The target is transcription termination factor Rho from Bacillales, possibly a single domain of it.

Target sequence: MNWEDVCQAFPEQWVLIEAVQAHTNEESERILDEIAPLKKFSNSPDAMRAYQKIHRNDPRRELYVLHTSRKEPNIIEKKWVGVRK

Starting minibinder sequence: GNNYPEESLHIFLEEDPDEKGKYYASIIHSGPGISGEALQFEVKDPKILKLLKRLVEEGEDFDDLTPEEVKLFDDFMIEAEKEINNQ

Modelled complex:
């Protein structure tokens, strides 16, 4: 599914999704090529708790909590330069 | 699976559709051997909100921030992590 498909299936809801396939383009935008919707929620606290549970068990999965009122996910990749040392 | 060749942050900023002026951020730390360490939290500090908008909406990078702004962002991340872990 792409993001448009997710929004049609789960209108006006918080969703926990997995980016099964994603890449970052030359504009530093994270493009979600293949999305698997995992759960839907009526509020963000429940969605965030579900996210944290899955992330704790498998932190390698690229997961997002988004509201389907958004036209685009609009995820931006920034190079990490915040060295704590 | 997804490839993370360099250490990076994936950032998005979302206004709550039910509560105008309330913003949430998600910041996911990724890199070689690092996948999906995420903080999702409410952004209450208007200075932090402004920094996030510069990074996400205006195309700025961390190199464009002053050392004071970088420290403000770092301190905010530490506080956000503490609040999430205290739930």
């Amino acid at each position: 599914m792409n993001w448009e498909d997710v929004c049609q299936a789960f209108p006006e809801q918080w969703v926990l999704i997995e980016a099964v396939q994603a890449h970052t383009n030359e504009e530093s935008e994270r493009i979600l090529d293949e999305i698997a919707p995992l759960k839907k929620f009526s509020n963000s606290p429940d969605a965030m708790r579900a996210y944290q549970k899955i992330h704790r068990n498998d932190p390698r999965r690229e997961l997002y909590v988004l509201h389907t009122s958004r036209k685009e996910p609009n995820i931006i990749e920034k190079k990490w330069v915040g060295v704590r040392k | 699976g997804n490839n993370y060749p360099e250490e990076s942050l994936h950032i998005f900023l979302e206004e709550d559709p039910d509560e105008k002026g309330k913003y949430y951020a998600s910041i996911i730390h990724s890199g070689p051997g690092i996948s999906g360490e995420a903080l999702q939290f409410e952004v209450k500090d208007p200075k932090i909100l402004k920094l996030l908008k510069r990074l996400v909406e205006e195309g700025e990078d961390f190199d464009d921030l002053t050392p004071e702004e970088v420290k403000l962002f770092d301190d905010f991340m530490i506080e956000a992590e503490k609040e999430i872990n205290n739930q």

All structures and binding outcomes here are computational predictions, and none comes from an assay.

The first mutant carries the swap Q87T, which leaves the predicted interaction essentially undisturbed relative to the starting design, the initial reference. Q87 is the binder's last residue and only grazes target Q52, while the shorter threonine makes no lasting contact. This loop end seems to contribute little with either side chain, and the swap is not kept.

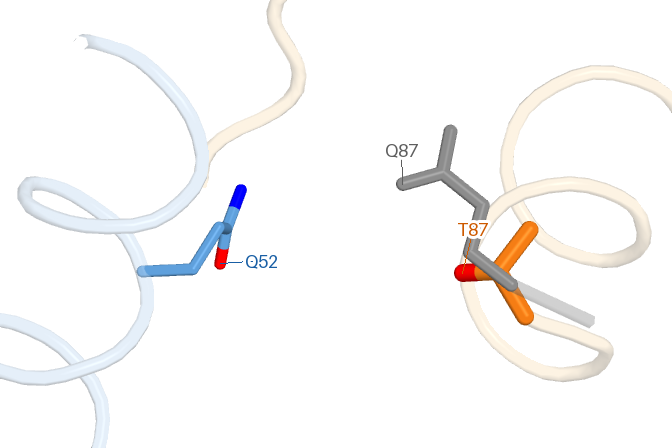
Q87T beside target Q52, with the old side chain in gray, the new one in orange and the target residue in blue. In every panel, a dashed line is a polar contact in that particular model; only those that persist from model to model count as bonds in the text.

If F62I is tested, it should come out behind the reference. Binder F62 sits in a loop and rests against target K78, whose long hydrocarbon stem makes a good partner for an aromatic ring. The mutant cannot be placed reliably on the target, so its contacts are unknown. Isoleucine is still hydrophobic, but it is shorter and branches next to the backbone, so it may lack the reach this site needs. F62 stays.

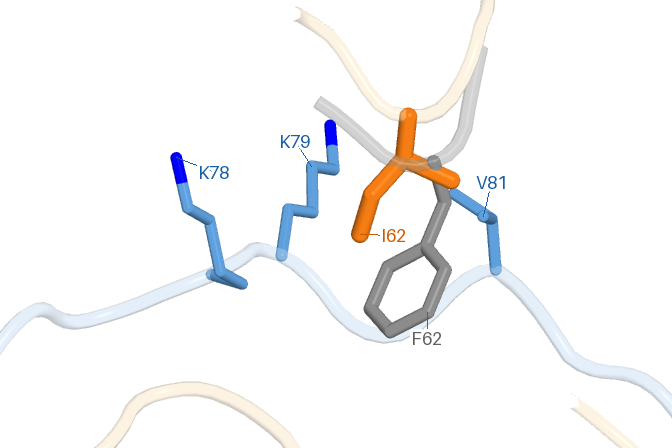
F62I laid onto the reference pose, with target K78, K79 and V81.

The predicted effect of S35V on binding is neutral. In this binder loop, serine lies against target P59, whereas valine meets the neighbouring R60. Contacts also appear elsewhere, including binder P17 with target W14 and binder Y24 with target M48, but they add up to no clear advantage and the reference is unchanged.

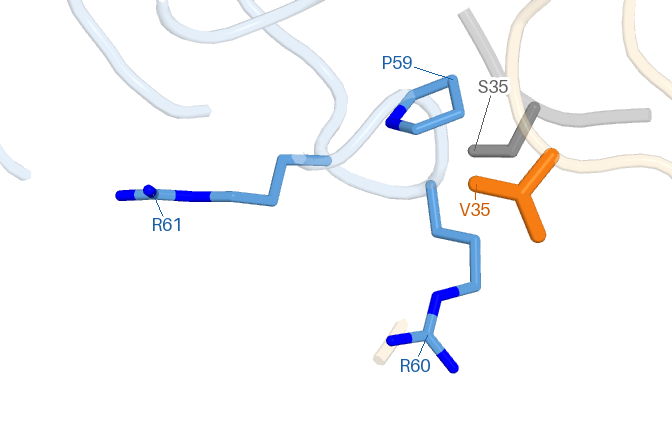
S35V near target P59, R60 and R61.

With S35Q on the binder, computed affinity roughly matches the reference. Glutamine also trades target P59 for R60, and binder P17 and Y24 again pick up contacts. A long polar side chain fares like a small hydrophobic one, which suggests that position 35 asks for no particular chemistry. Serine is retained.

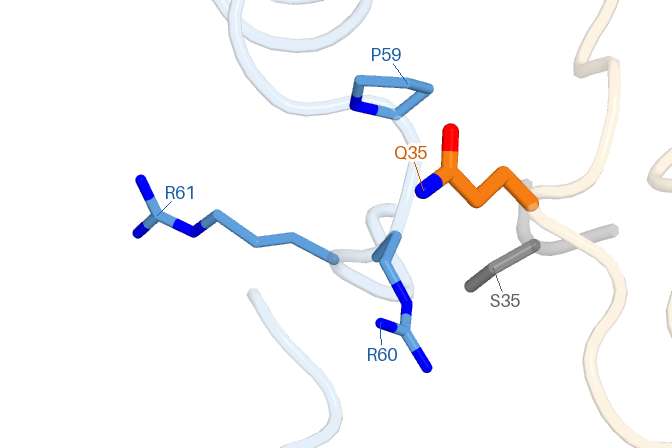
S35Q alongside target P59, R60 and R61.

The swap F62M leaves the modelled interaction about as strong as before. Methionine leans on target W80 where phenylalanine lay against K78, and binder Y24 and Q40 gain contacts. An aromatic ring is therefore not essential here. Taken together with F62I, this suggests that a long, flexible hydrophobic side chain can find a partner where a short, branched one struggles. The reference keeps F62.

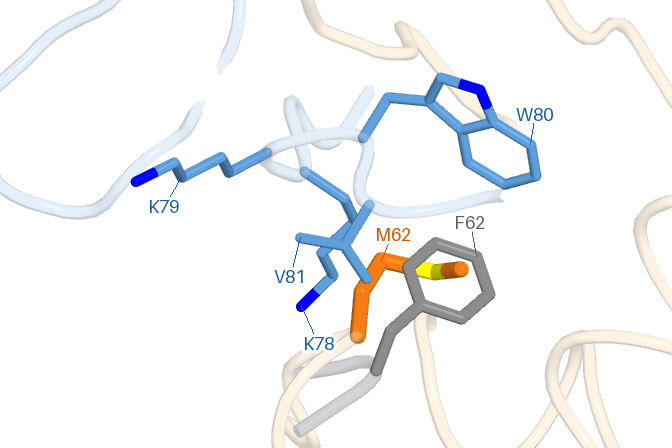
F62M with target K78, K79, W80 and V81.

If Y24L is tested, it should finish level with the reference. On the binder's second strand, tyrosine only brushes target W14 and S44, while leucine settles against target W14 and M48. These nonpolar neighbours suit leucine, but the closer contact brings no clear predicted benefit, and Y24 remains.

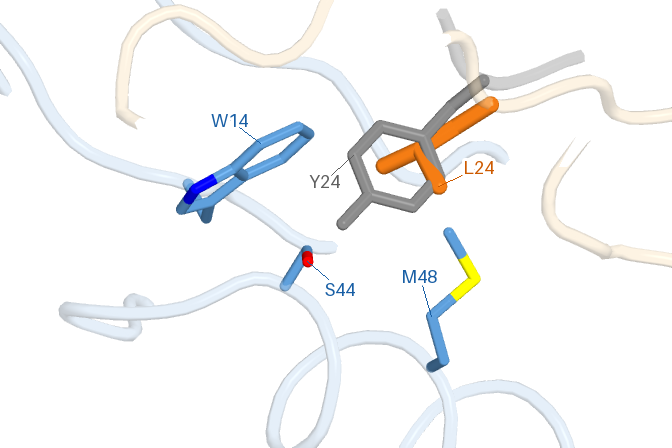
Y24L among target W14, S44 and M48.

The effect of Y4N on computed binding is neutral. Y4, in the binder's N-terminal loop, hydrogen bonds to target E62, whereas asparagine finds no stable partner. Binder N2 also loses its hydrogen bonds to target E62 and the backbone of A19 and A22, while binder A38 gains contact with target H55. The polar contacts of this tail may be worth little, as is common when water competes for them. The swap is set aside.

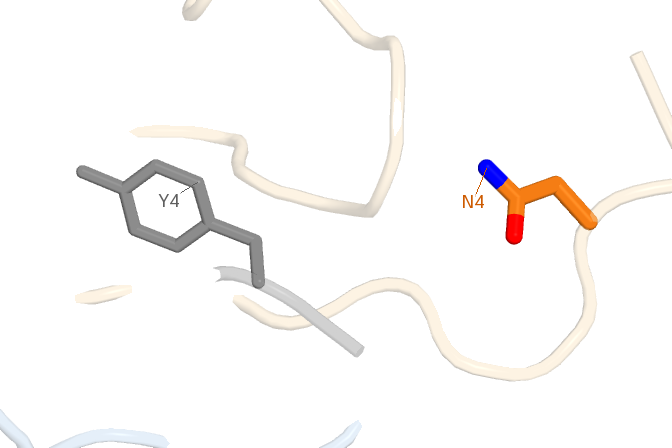
Y4N with the old binder laid onto the new pose, where no target residue is close enough to draw.

With M77Q on the binder, predicted affinity stays close to the reference. Methionine, in the second helix, skims target R84, and glutamine is just as loosely associated with target W80. Neither is firmly engaged in these models, which may be why a change of polarity matters so little. M77 is retained.

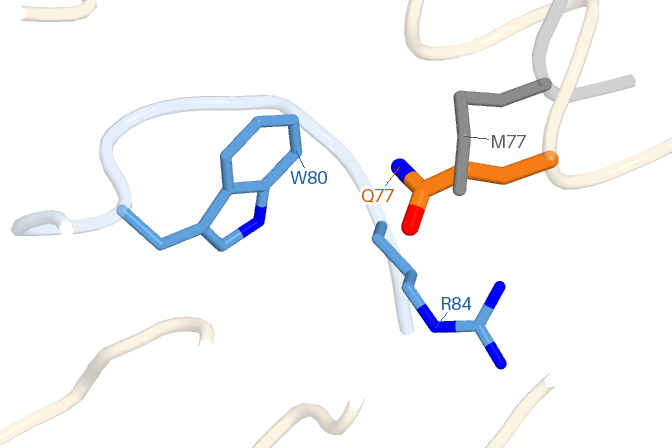
M77Q near target W80 and R84.

Due to H10I, the predicted interaction is reinforced. Position 10 lies on the binder's first strand, between residues whose backbones pair with target I76 and K78. Histidine touches target R30 and hydrogen bonds to E77. Isoleucine gives up that bond and rests against target Y64 and E77. Elsewhere, binder E14 reaches target L66, binder Y24 reaches target S44 and M48, and binder N2 loses its hydrogen bonds.

Isoleucine favors strand geometry and offers a nonpolar surface to the tyrosine ring, which together plausibly outweigh the lost bonds. This mutant becomes the reference.

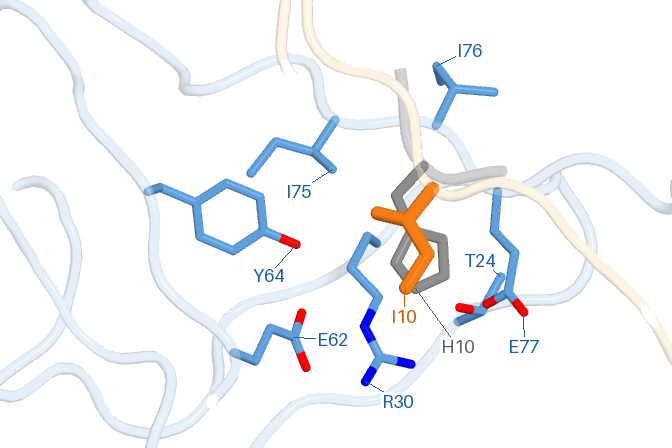
H10I surrounded by target residues including R30, Y64 and E77.

If I84V is tested on this new background, it should come out level with the reference. Near the end of the binder's second helix, isoleucine makes only glancing contact with target Q52, and valine sits more steadily against it. A small nonpolar contact with a polar side chain probably offers little, and the swap is not carried forward.

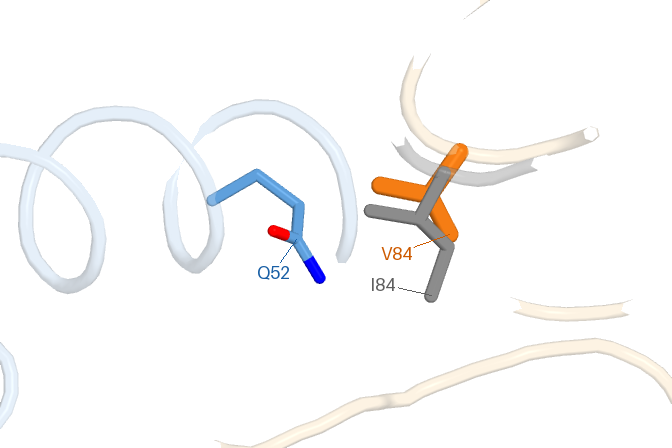
I84V next to target Q52.

The predicted effect of S8E on binding is negative. S8, on the binder's first strand, nestles against target E77 and hydrogen bonds to it. Glutamate replaces that small donor with a negative charge close to another negative charge. The binder shifts on the target, and its A38 loses a contact with target H55. Repulsion and the missing hydrogen bond are the likely causes, so S8 stays.

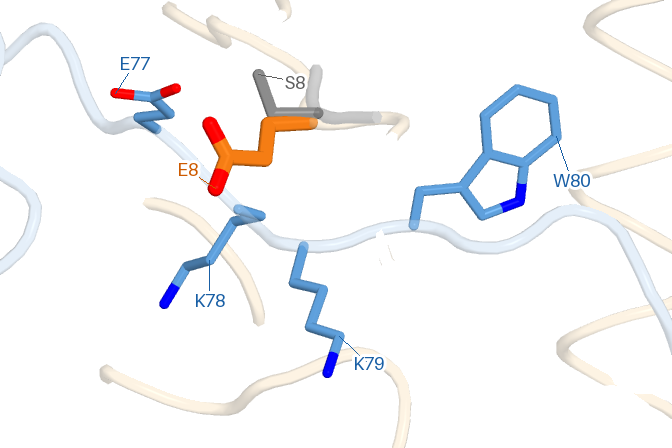
S8E with target E77, K78, K79 and W80.

With I11V on the binder, expected affinity falls below the reference. I11 pairs with target I76 through a backbone hydrogen bond, which valine could in principle make too. The mutant yields no dependable bound arrangement, so contacts cannot explain the loss. One possibility is that isoleucine's extra carbon helps seat the first strand, either against the target or within the binder's own fold. I11 is kept.

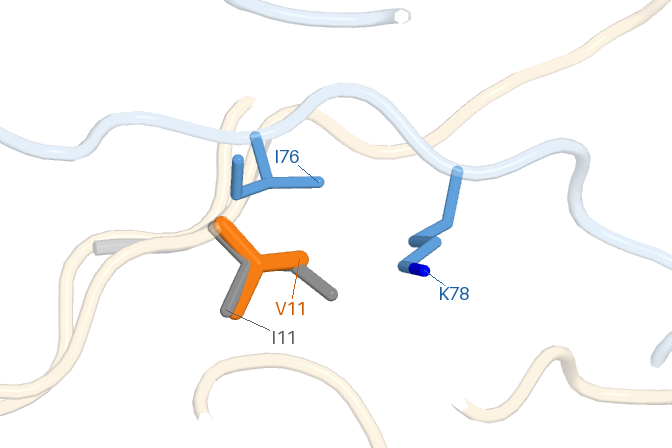
I11V beside target I76 and K78.

After the swap D74A, the computed interaction is largely undisturbed. Aspartate, in the binder's second helix, lies against target R84, while alanine touches target W80. Although an acid beside an arginine looks attractive, the reference shows no salt bridge between them, and one modest contact seems to stand in for another. D74 remains.

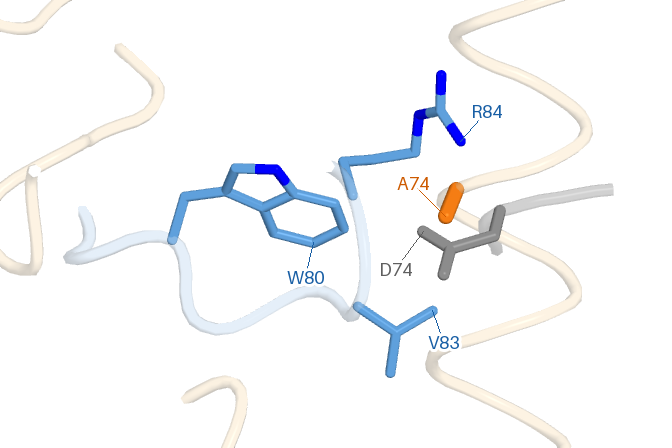
D74A near target W80, V83 and R84.

If D16H is tested, it should trail the reference. Aspartate, in the loop after the binder's first strand, hardly reaches target W14, whereas histidine rests on it and hydrogen bonds to target S44. Meanwhile, binder E14 loses target L66, and binder Y24 exchanges target S44 for V65. The local gains do not explain the outcome. The rearrangement nearby or the loss of negative charge may cost more than they return, and D16 stays.

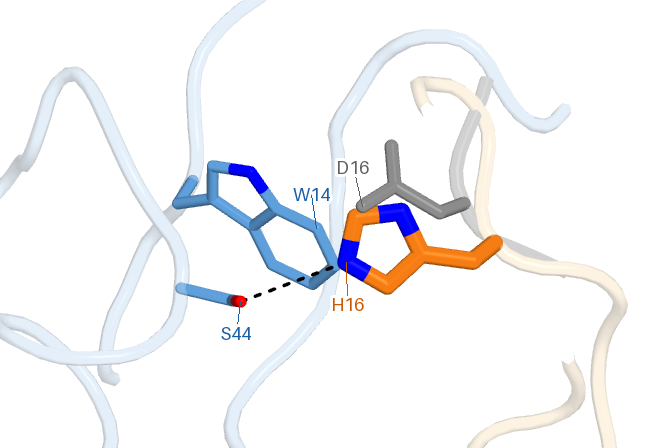
D16H with target W14 and S44.

The effect of Q40F on modelled binding is positive. On the binder's third strand, glutamine and phenylalanine both contact target M48, Y51 and V65. The partners are the same, but the patch they form is largely hydrophobic, and an aromatic ring probably covers it better than a polar amide does. Binder D16 also gains contact with target W14, and binder Y24 forms a hydrogen bond to target S44. The reference now carries H10I and Q40F.

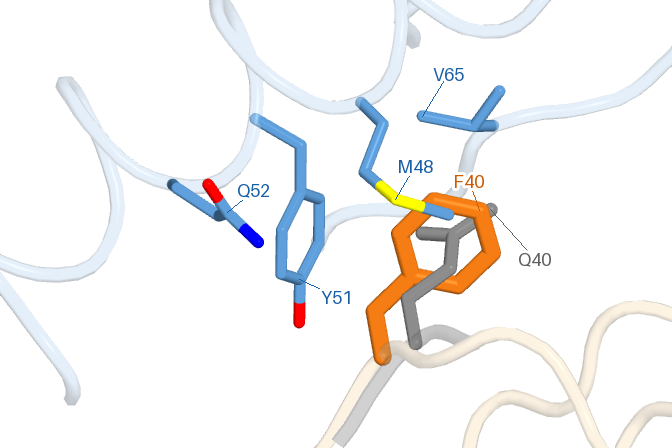
Q40F facing target M48, Y51, Q52 and V65.

With L9A on the binder, predicted affinity decreases relative to the reference. This first-strand position keeps its backbone hydrogen bond to target K78, but alanine loses leucine's contact with target W80. Binder E7 and F73 come against that tryptophan without making up the difference. Strand pairing alone appears insufficient here, and L9 is retained.

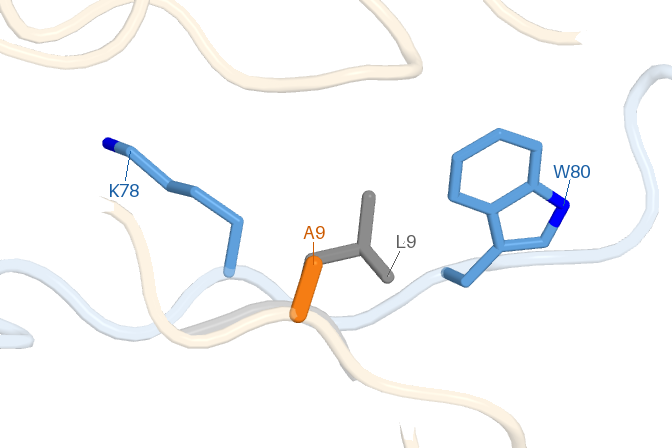
L9A beside target K78 and W80.

The swap L9Y leaves the predicted strength of the interaction much as it is. Tyrosine preserves the backbone bond to target K78 and exchanges the W80 contact for a hydrogen bond to target R84. Binder Y4 and E6 gain contacts along target V81 to V83, while binder S8 and H29 lose some packing. Unlike alanine, a large side chain can apparently compensate for leaving W80 by reaching another partner. The reference keeps L9.

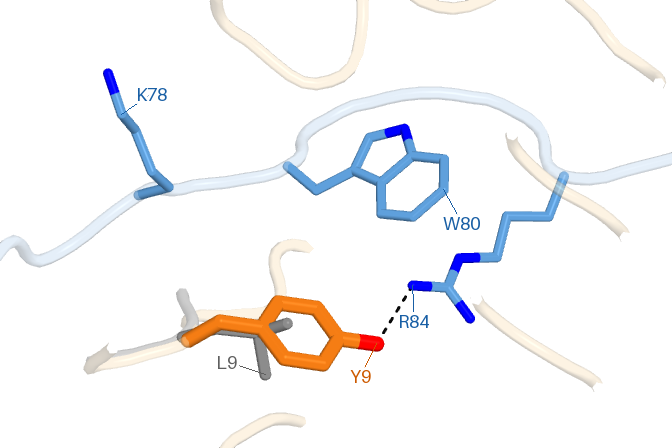
L9Y with target K78, W80 and R84.

If P17L is tested, it should come out far ahead of the reference. Proline, in the loop after the binder's first strand, touches target W14 and H67, and leucine keeps only H67. Elsewhere, binder Y4, I11 and F12 gain contacts with target V81, I76 and Y64 respectively. Binder F12 lets go of target R70 and P73, and binder E14 leaves target W14.

The contacts at position 17 do not account for so large a gain. Proline restricts the backbone, so replacing it may let the loop relax and the adjoining strand sit better. P17L joins the reference.

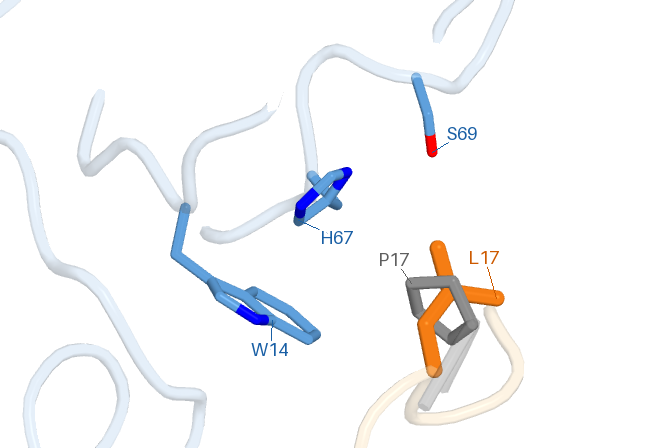
P17L near target W14, H67 and S69.

The computed effect of S35N on binding is neutral. In this background, serine and asparagine both make only fleeting contact with target R60. As with valine and glutamine, the binder loop seems indifferent to the change, and the swap is not kept.

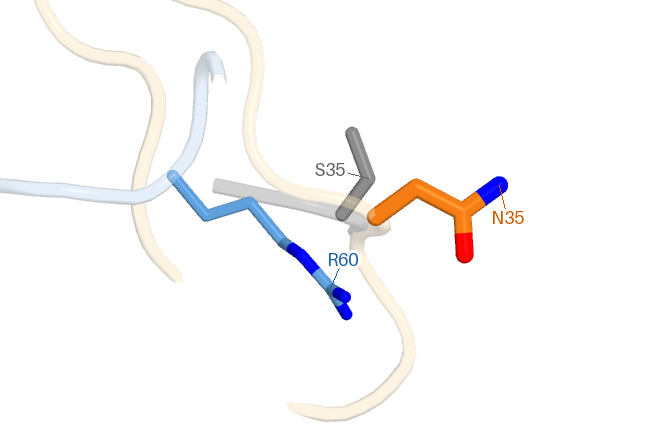
S35N next to target R60.

The best design of the series combines H10I, Q40F and P17L. It is predicted to bind far better than the starting design, and its interface is modelled with confidence.

Final sequence: GNNYPEESLIIFLEEDLDEKGKYYASIIHSGPGISGEALFFEVKDPKILKLLKRLVEEGEDFDDLTPEEVKLFDDFMIEAEKEINNQ

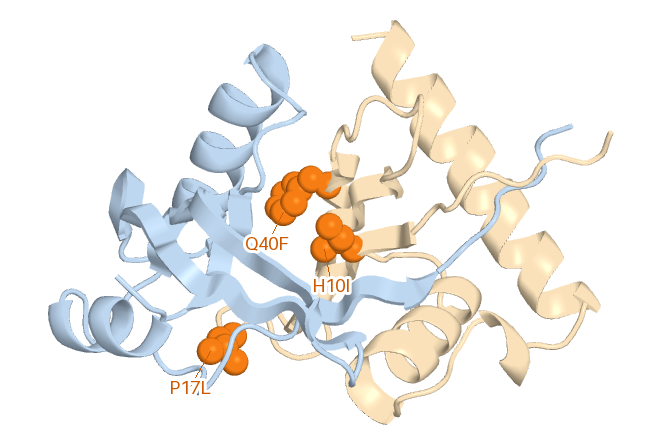
The whole final complex, with the target in pale blue, the binder in pale orange and the side chains from H10I, Q40F and P17L as orange spheres.

Against this target, the predictions favor a binder built around strand pairing, with the backbones of binder E7, L9, I11 and L13 bonded to target W80, K78, I76 and N74. Along that stretch they prefer a small hydrogen bond donor at position 8 facing target E77, a large side chain such as leucine or tyrosine at 9, and isoleucine at both 10 and 11. They also favor phenylalanine at binder position 40 over target M48 and Y51, leucine in place of proline at 17 beside target H67, and phenylalanine or methionine at 62 near target K78 and W80.

In the final model, binder F12 adds hydrophobic contact with target Y64, L66 and I75, and binder E14, D61 and E81 form salt bridges with target R70, K78 and R84, although no mutant tests these positions. Binder positions 4, 24, 35, 74, 77, 84 and 87 tolerate the swaps tried. The predictions argue against a negative charge at binder position 8, trimming the side chain at 9 or 11, isoleucine at 62, and histidine at 16, despite the contacts that histidine adds.